Target, an FCD domain-containing protein from Parvibaculum: MALRFDANAARRGCTRADELRTRIADEITSGLIPPGTRLDEVQLAERFDVSRTPVREALKQLSTIGLVTRGARRTMTVAEISSPQLDQMFELMGELEATCARLAAVKMTSEDRARIERAHEICRERMRQGDAVGYGEANASFHAIIYAGSHNPYVVEATQQIRIRLAPFRKAQFYTPDRMAKSFEEHDHIVRAILRADQVMAADIVREHIVAARMAYANFFASVQSGGD

Starting design, an 86-residue minibinder: MNLDEYLEYYYEPVEKAFEEGDKEATIRAARNFFYFLVFVGKVSISMLLELYVILNKLDELSDEELKEYLEDIRELIEEFKRRRKQ

The site took in target S30 to P34, Q129 to E137, A172 to P177 and Y217 to G227, along with the target's N-terminus. Binder helix 2 supplied most of the interface, with polar R28, R31 and N32 followed by a largely aromatic stretch from F34 to F39. Tyrosines on binder helix 1 lay against target Y175 and P177. All structures and binding effects described here were predicted by computation, and none was measured.

## Round 1: R28Y and V38Y

Both edits fell on helix 2, where R28 rested against target Q129 and D131, and V38 against target L32 and P34. The variant was inferior by the score, so the starting design remained the current lead. It could not be placed reliably on the target. Losing a positive charge beside target D131 or adding bulk near target L32 could each have been responsible.

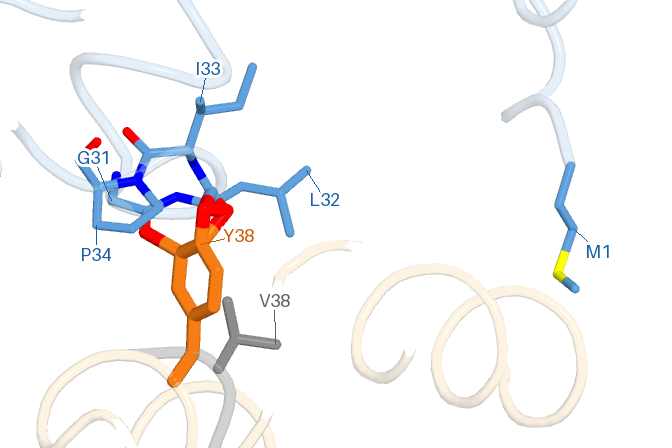
Binder edit V38Y near target G31, L32 and P34, with the old side chain in gray, the new one in orange and target residues in blue. These views use one predicted model apiece and draw its polar contacts as dashes; the discussion ignores those that don't recur across predictions.

## Round 2: N32D

Binder N32, on helix 2, hydrogen-bonded to the backbone of target G130, A132 and V133. By the score, aspartate was inferior. No dependable binding arrangement emerged. Aspartate has nearly the shape of asparagine but cannot donate a side-chain hydrogen bond, and its charge probably sat badly beside target D131.

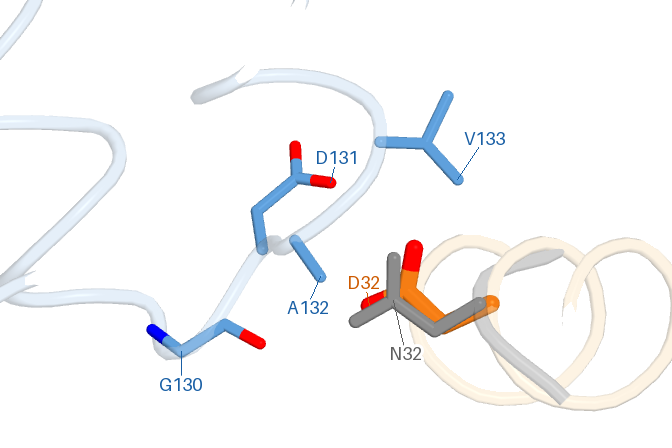
Binder edit N32D, laid onto the earlier pose, with target G130 to V133.

## Round 3: N32K and L48I

Lysine replaced the backbone-binding N32, and isoleucine replaced L48, which grazed target M1 from helix 3. The pair scored as inferior to the current lead. Its position on the target was uncertain. Lysine may have been too long to reproduce the asparagine's hydrogen bonds, although its effect could not be separated from that of L48I.

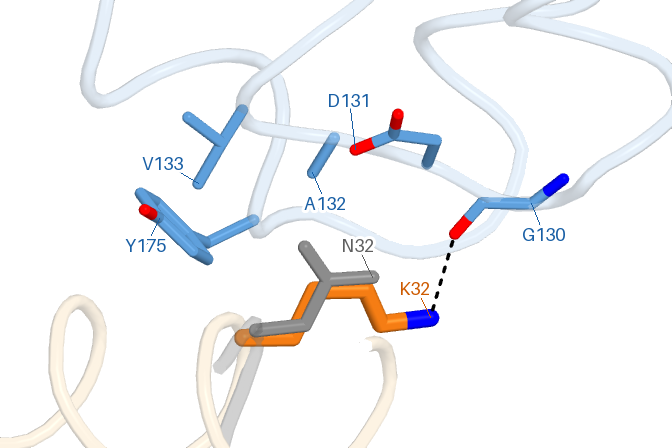
Binder edit N32K with target G130 to V133 and Y175.

## Round 4: Y6D and Y52Q

Y6 on helix 1 lay against target P177, F220, S223 and V224, while Y52 on helix 3 touched target L3. The result was inferior by the score. With no trustworthy complex to inspect, the likely explanation was that small polar side chains suited these mostly nonpolar surfaces poorly. Either edit could have caused the loss.

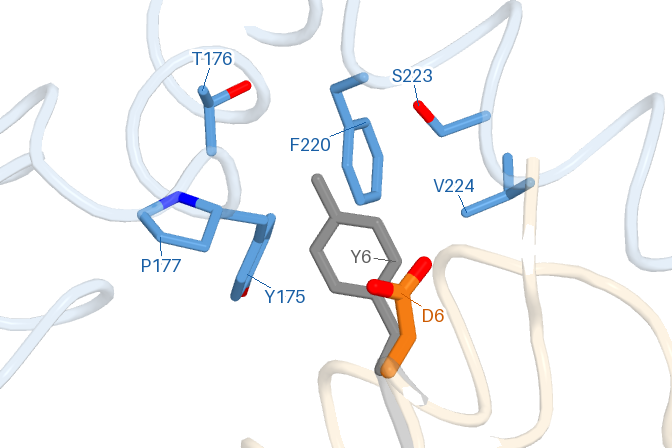
Binder edit Y6D, laid onto the earlier pose, with target P177, F220, S223 and V224.

## Round 5: F36R

F36 on helix 2 nestled against the rings of target Y175 and F220. Arginine proved inferior by the score. The variant had no well-defined placement, plausibly because a charged group was costly to bury among aromatic rings.

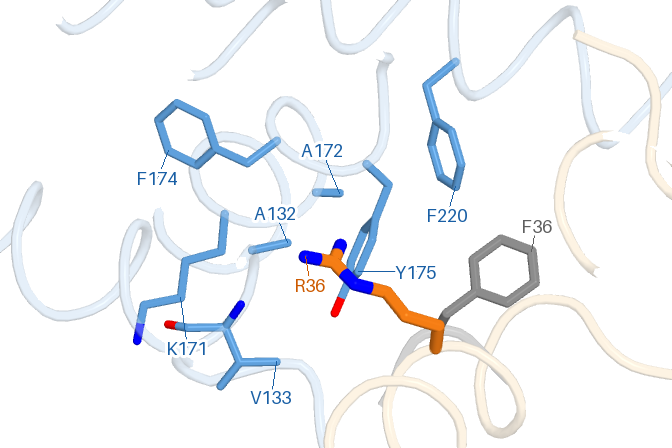
Binder edit F36R, overlaid on the earlier pose, near target Y175 and F220.

## Round 6: N32H

Histidine took the place of the amide that bonded to the target backbone at G130, A132 and V133. On the score, this design was inferior to the current lead. Its contacts could not be assigned with confidence. Histidine can both donate and accept hydrogen bonds, but its larger ring probably presented those groups in an unsuitable geometry.

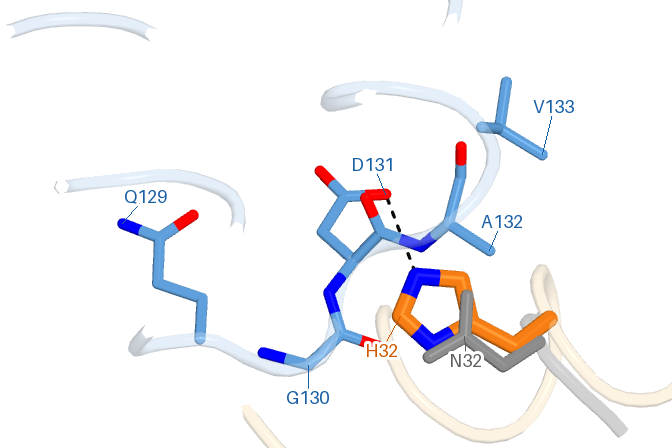
Binder edit N32H with target Q129 to V133.

## Round 7: N32F

This edit exchanged N32, with its backbone hydrogen bonds and its contact with target D131, for a nonpolar ring. The score rated it inferior. No convincing complex was predicted, suggesting that hydrophobic bulk could not stand in for the polar interactions.

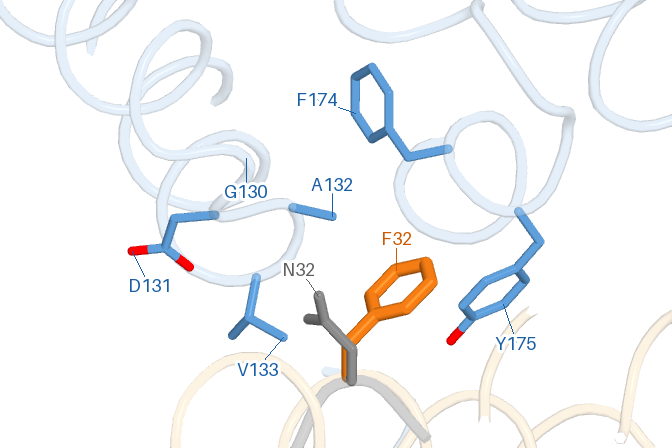
Binder edit N32F with target G130 to V133, F174 and Y175.

## Round 8: N32R

Arginine was put in place of N32, which sat against target D131 and bonded to the neighboring backbone. It was inferior by the score, and the starting design stayed the current lead. The binding arrangement was again unresolved. Acidic, basic and aromatic replacements had all fallen short, which pointed to a need for asparagine's compact, neutral amide.

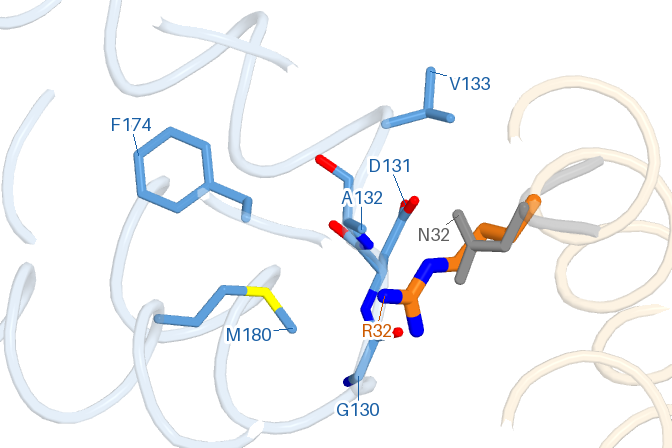
Binder edit N32R, laid onto the earlier pose, with target G130 to V133, F174 and M180.

## Round 9: N56E

N56, on helix 3, had no consistent contact with the target. Glutamate was far superior by the score, and this variant became the current lead. E56 formed a salt bridge with target R23. Binder Y52 also gained contact with target L32, while binder K42 lost its hydrogen bond to target Q225. The added charge pair may have improved predicted binding by securing helix 3 at the edge of the site.

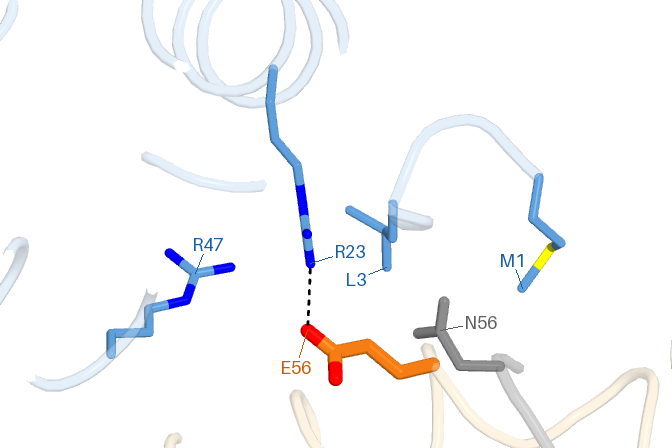
Binder edit N56E, with the old binder laid onto the new pose, near target M1, L3, R23 and R47.

## Round 10: Y35L and F36W

On helix 2, Y35 touched target L32 and V133, and F36 touched target Y175 and F220. Changing both gave a design far inferior by the score. It could not be positioned reliably. Leucine may have left a gap, or tryptophan may have crowded the target's rings, but the two effects were not separable.

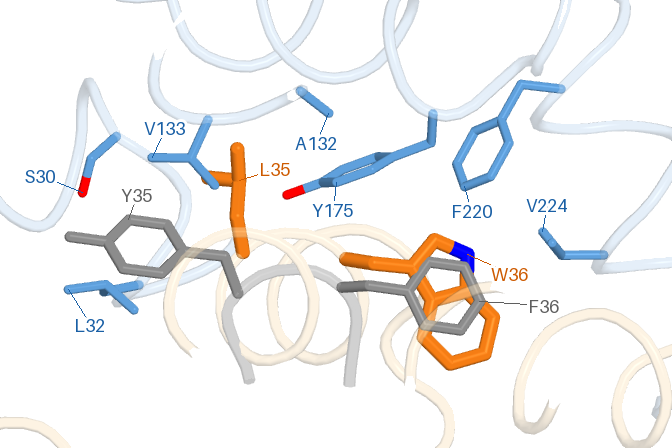
Binder edits Y35L and F36W, laid onto the earlier pose, with target L32, V133, Y175 and F220.

## Round 11: R28F and F36L

Binder R28 lay against target Q129 and D131, and binder F36 against target Y175 and F220. Against the current lead, the variant scored as inferior. F28 only brushed D131, whereas L36 kept both aromatic partners. The binder shifted, with Y35 leaving target L32, and F39 trading target Y217 for K171. The lost charge, the smaller side chain at position 36, or both may have unsettled helix 2.

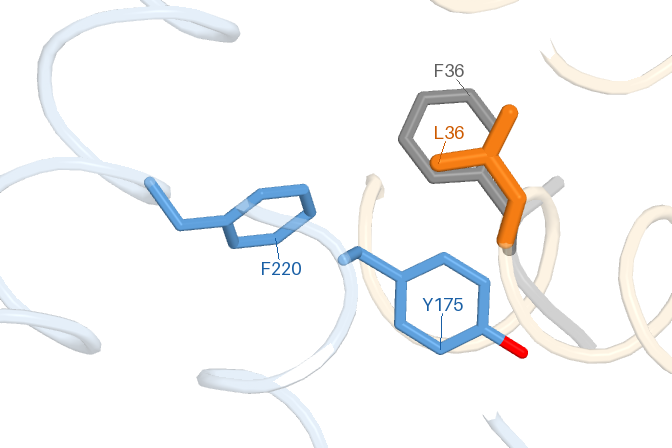
Binder edit F36L with target Y175 and F220.

## Round 12: I45A

I45, on helix 3, made no persistent contact with the target. Alanine was superior by the score and joined N56E in the current lead. A45 had no regular partner either. Elsewhere, binder N32, F36 and F39 gained contact with target V133, V224 and G31, respectively, and N32 lost its hydrogen bond to target G130. The smaller side chain may have let helix 2 settle differently, but no direct contact explained the gain.

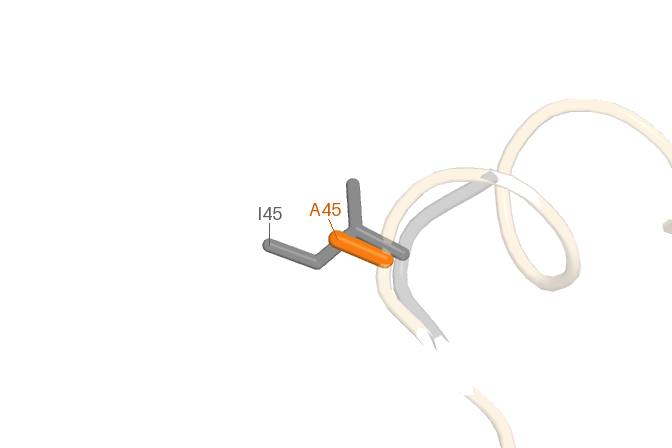
Binder edit I45A, with no target residue near enough to draw.

## Round 13: Y6W

In the current lead, Y6 rested on target P177, F220 and V224. By the score, tryptophan was far inferior. W6 lay against target Y175 and P177 and hydrogen-bonded to target S223. Binder M1 lost contact with target P177, and binder L3 with target V224. The larger ring probably displaced the binder's N-terminal end, at a cost that the new hydrogen bond did not repay.

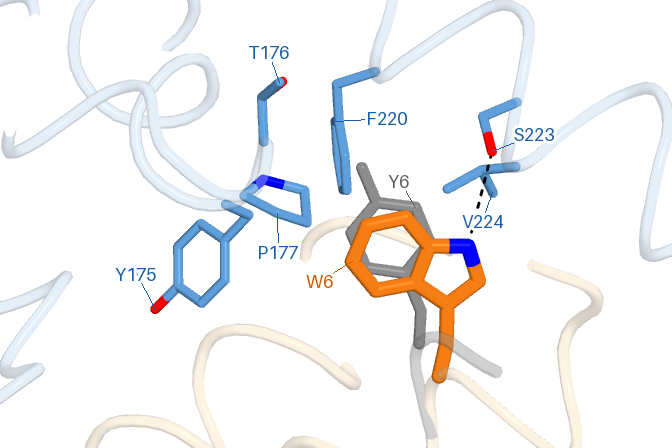
Binder edit Y6W with target Y175, P177, F220, S223 and V224.

## Round 14: Y6L and A25K

Y6 touched target P177, F220 and V224, while A25 on helix 2 had no regular target partner. The combination scored as superior, so the current lead now carried Y6L, A25K, I45A and N56E. L6 touched only target P177, and K25 made no lasting contact. Binder R31 and V38 gained contact with target V133 and G31, respectively. Binder N32 recovered its hydrogen bond to target G130 but lost one to D131, along with some packing.

Leucine may have preserved a nonpolar contact without tryptophan's bulk, and lysine may have complemented the acidic surface around target D131 from a distance. Neither edit could be credited alone.

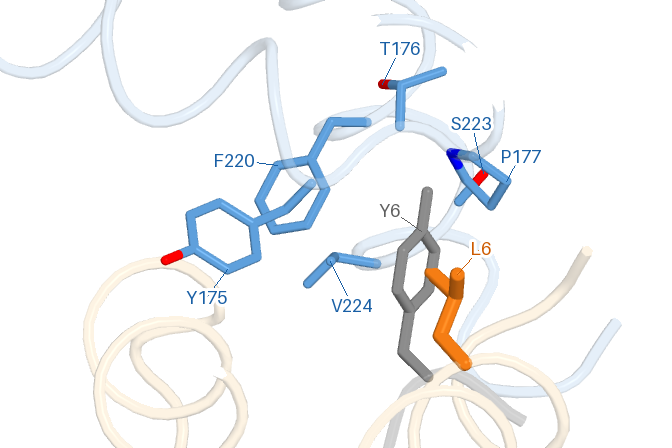
Binder edit Y6L with target Y175, P177, F220, S223 and V224.

## Round 15: R28Y and V38G

Binder R28 still met target Q129 and D131, and binder V38 now met target G31 and L32. This pair was far inferior by the score. Y28 kept the arginine's partners, while G38 only skimmed target G31 and P34. Tyrosine removed a positive charge, and glycine both removes packing and tends to destabilize helices, so either could have contributed.

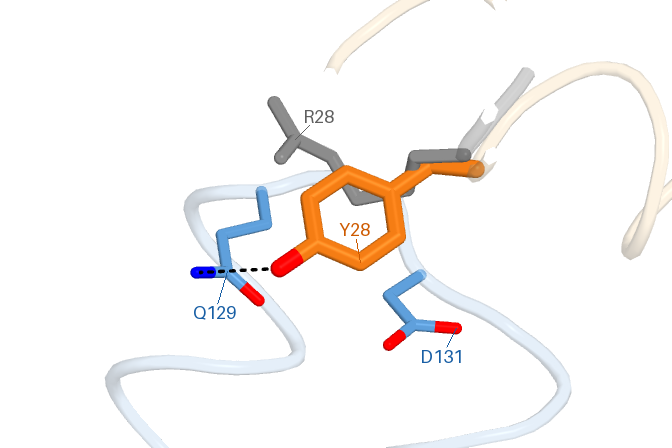
Binder edit R28Y with target Q129 and D131.

## Round 16: R28Y

The arginine beside target Q129 and D131 was changed to tyrosine with no accompanying edit. The score placed this variant as far inferior to the current lead. It yielded no reliable complex. R28Y was therefore enough for a large loss without any change at V38. Every aromatic replacement of R28 had appeared in an inferior design, consistent with a preference for positive charge near target D131, even without a modelled salt bridge.

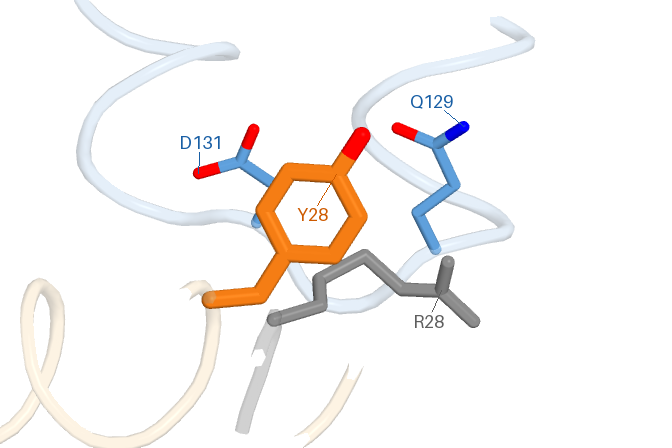
The single binder edit R28Y beside target Q129 and D131.

## Round 17: E56P

In the current lead, E56 on helix 3 no longer held its salt bridge to target R23 or any other stable target contact. Proline was inferior by the score, and E56 was kept. P56 likewise had no regular partner. Binder Y52 lost contact with target M1, and binder N32 exchanged its hydrogen bond to target G130 for bonding to target Y175. Proline probably distorted helix 3, and a longer-range attraction to target R23 may also have been lost.

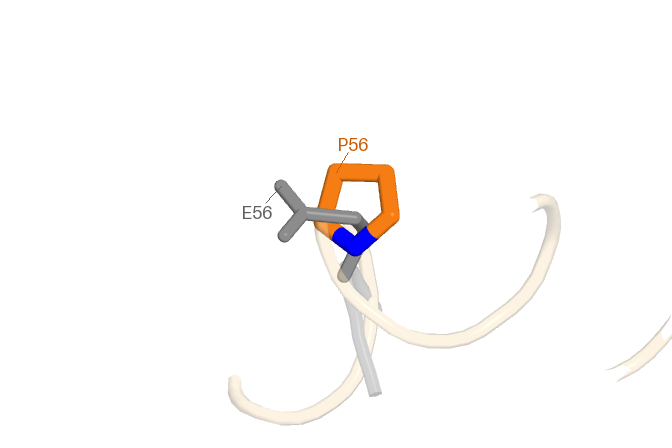
Binder edit E56P, with the old binder laid onto the new pose and no target residue near enough to draw.

## The final design

The best design overall came from round 14 and carried Y6L, A25K, I45A and N56E. It was far superior to the starting design by the score, and its interface was predicted with confidence.

Final sequence: MNLDELLEYYYEPVEKAFEEGDKEKTIRAARNFFYFLVFVGKVSASMLLELYVILEKLDELSDEELKEYLEDIRELIEEFKRRRKQ

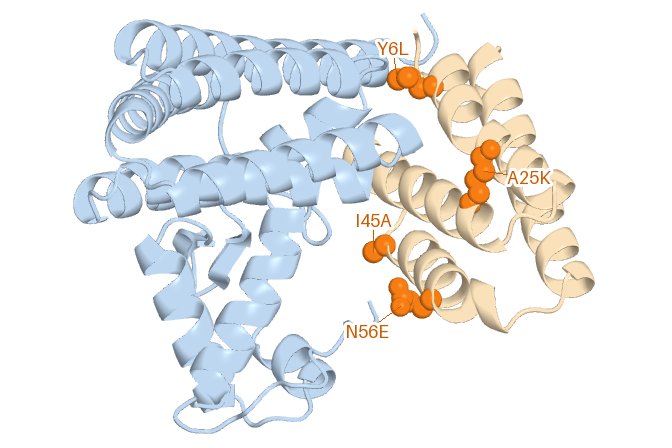
The whole final complex, with the target in pale blue, the binder in pale orange and side chains that differ from the start as orange spheres.

## What the predictions favored

Helix 2 carried the modelled interface. At its polar end, the predictions favored arginine at position 28 beside target D131 and asparagine at 32 against the backbone of target G130, A132 and V133, with binder R31 paired to target E137. Further along, they favored keeping the hydrophobic face: Y35 on target L32 and V133, F36 on target Y175 and F220, and V38 on target G31 and L32. Binder F39 packed broadly around target A172, although neither it nor R31 was edited.

Around that core, the best-scoring combination had a medium-sized nonpolar residue at binder position 6 against target P177, lysine at 25, alanine at 45 and glutamate at 56. The last three had no steady target contact in the final model, so positions outside the direct interface were worth exploring. The predictions argued against replacing N32, putting aromatic rings at 28, or introducing arginine at 36, tryptophan at 6 or proline at 56. Aspartate at 6, leucine at 35, and larger or smaller side chains at 36 and 38 also looked unfavorable, though that evidence came from paired edits.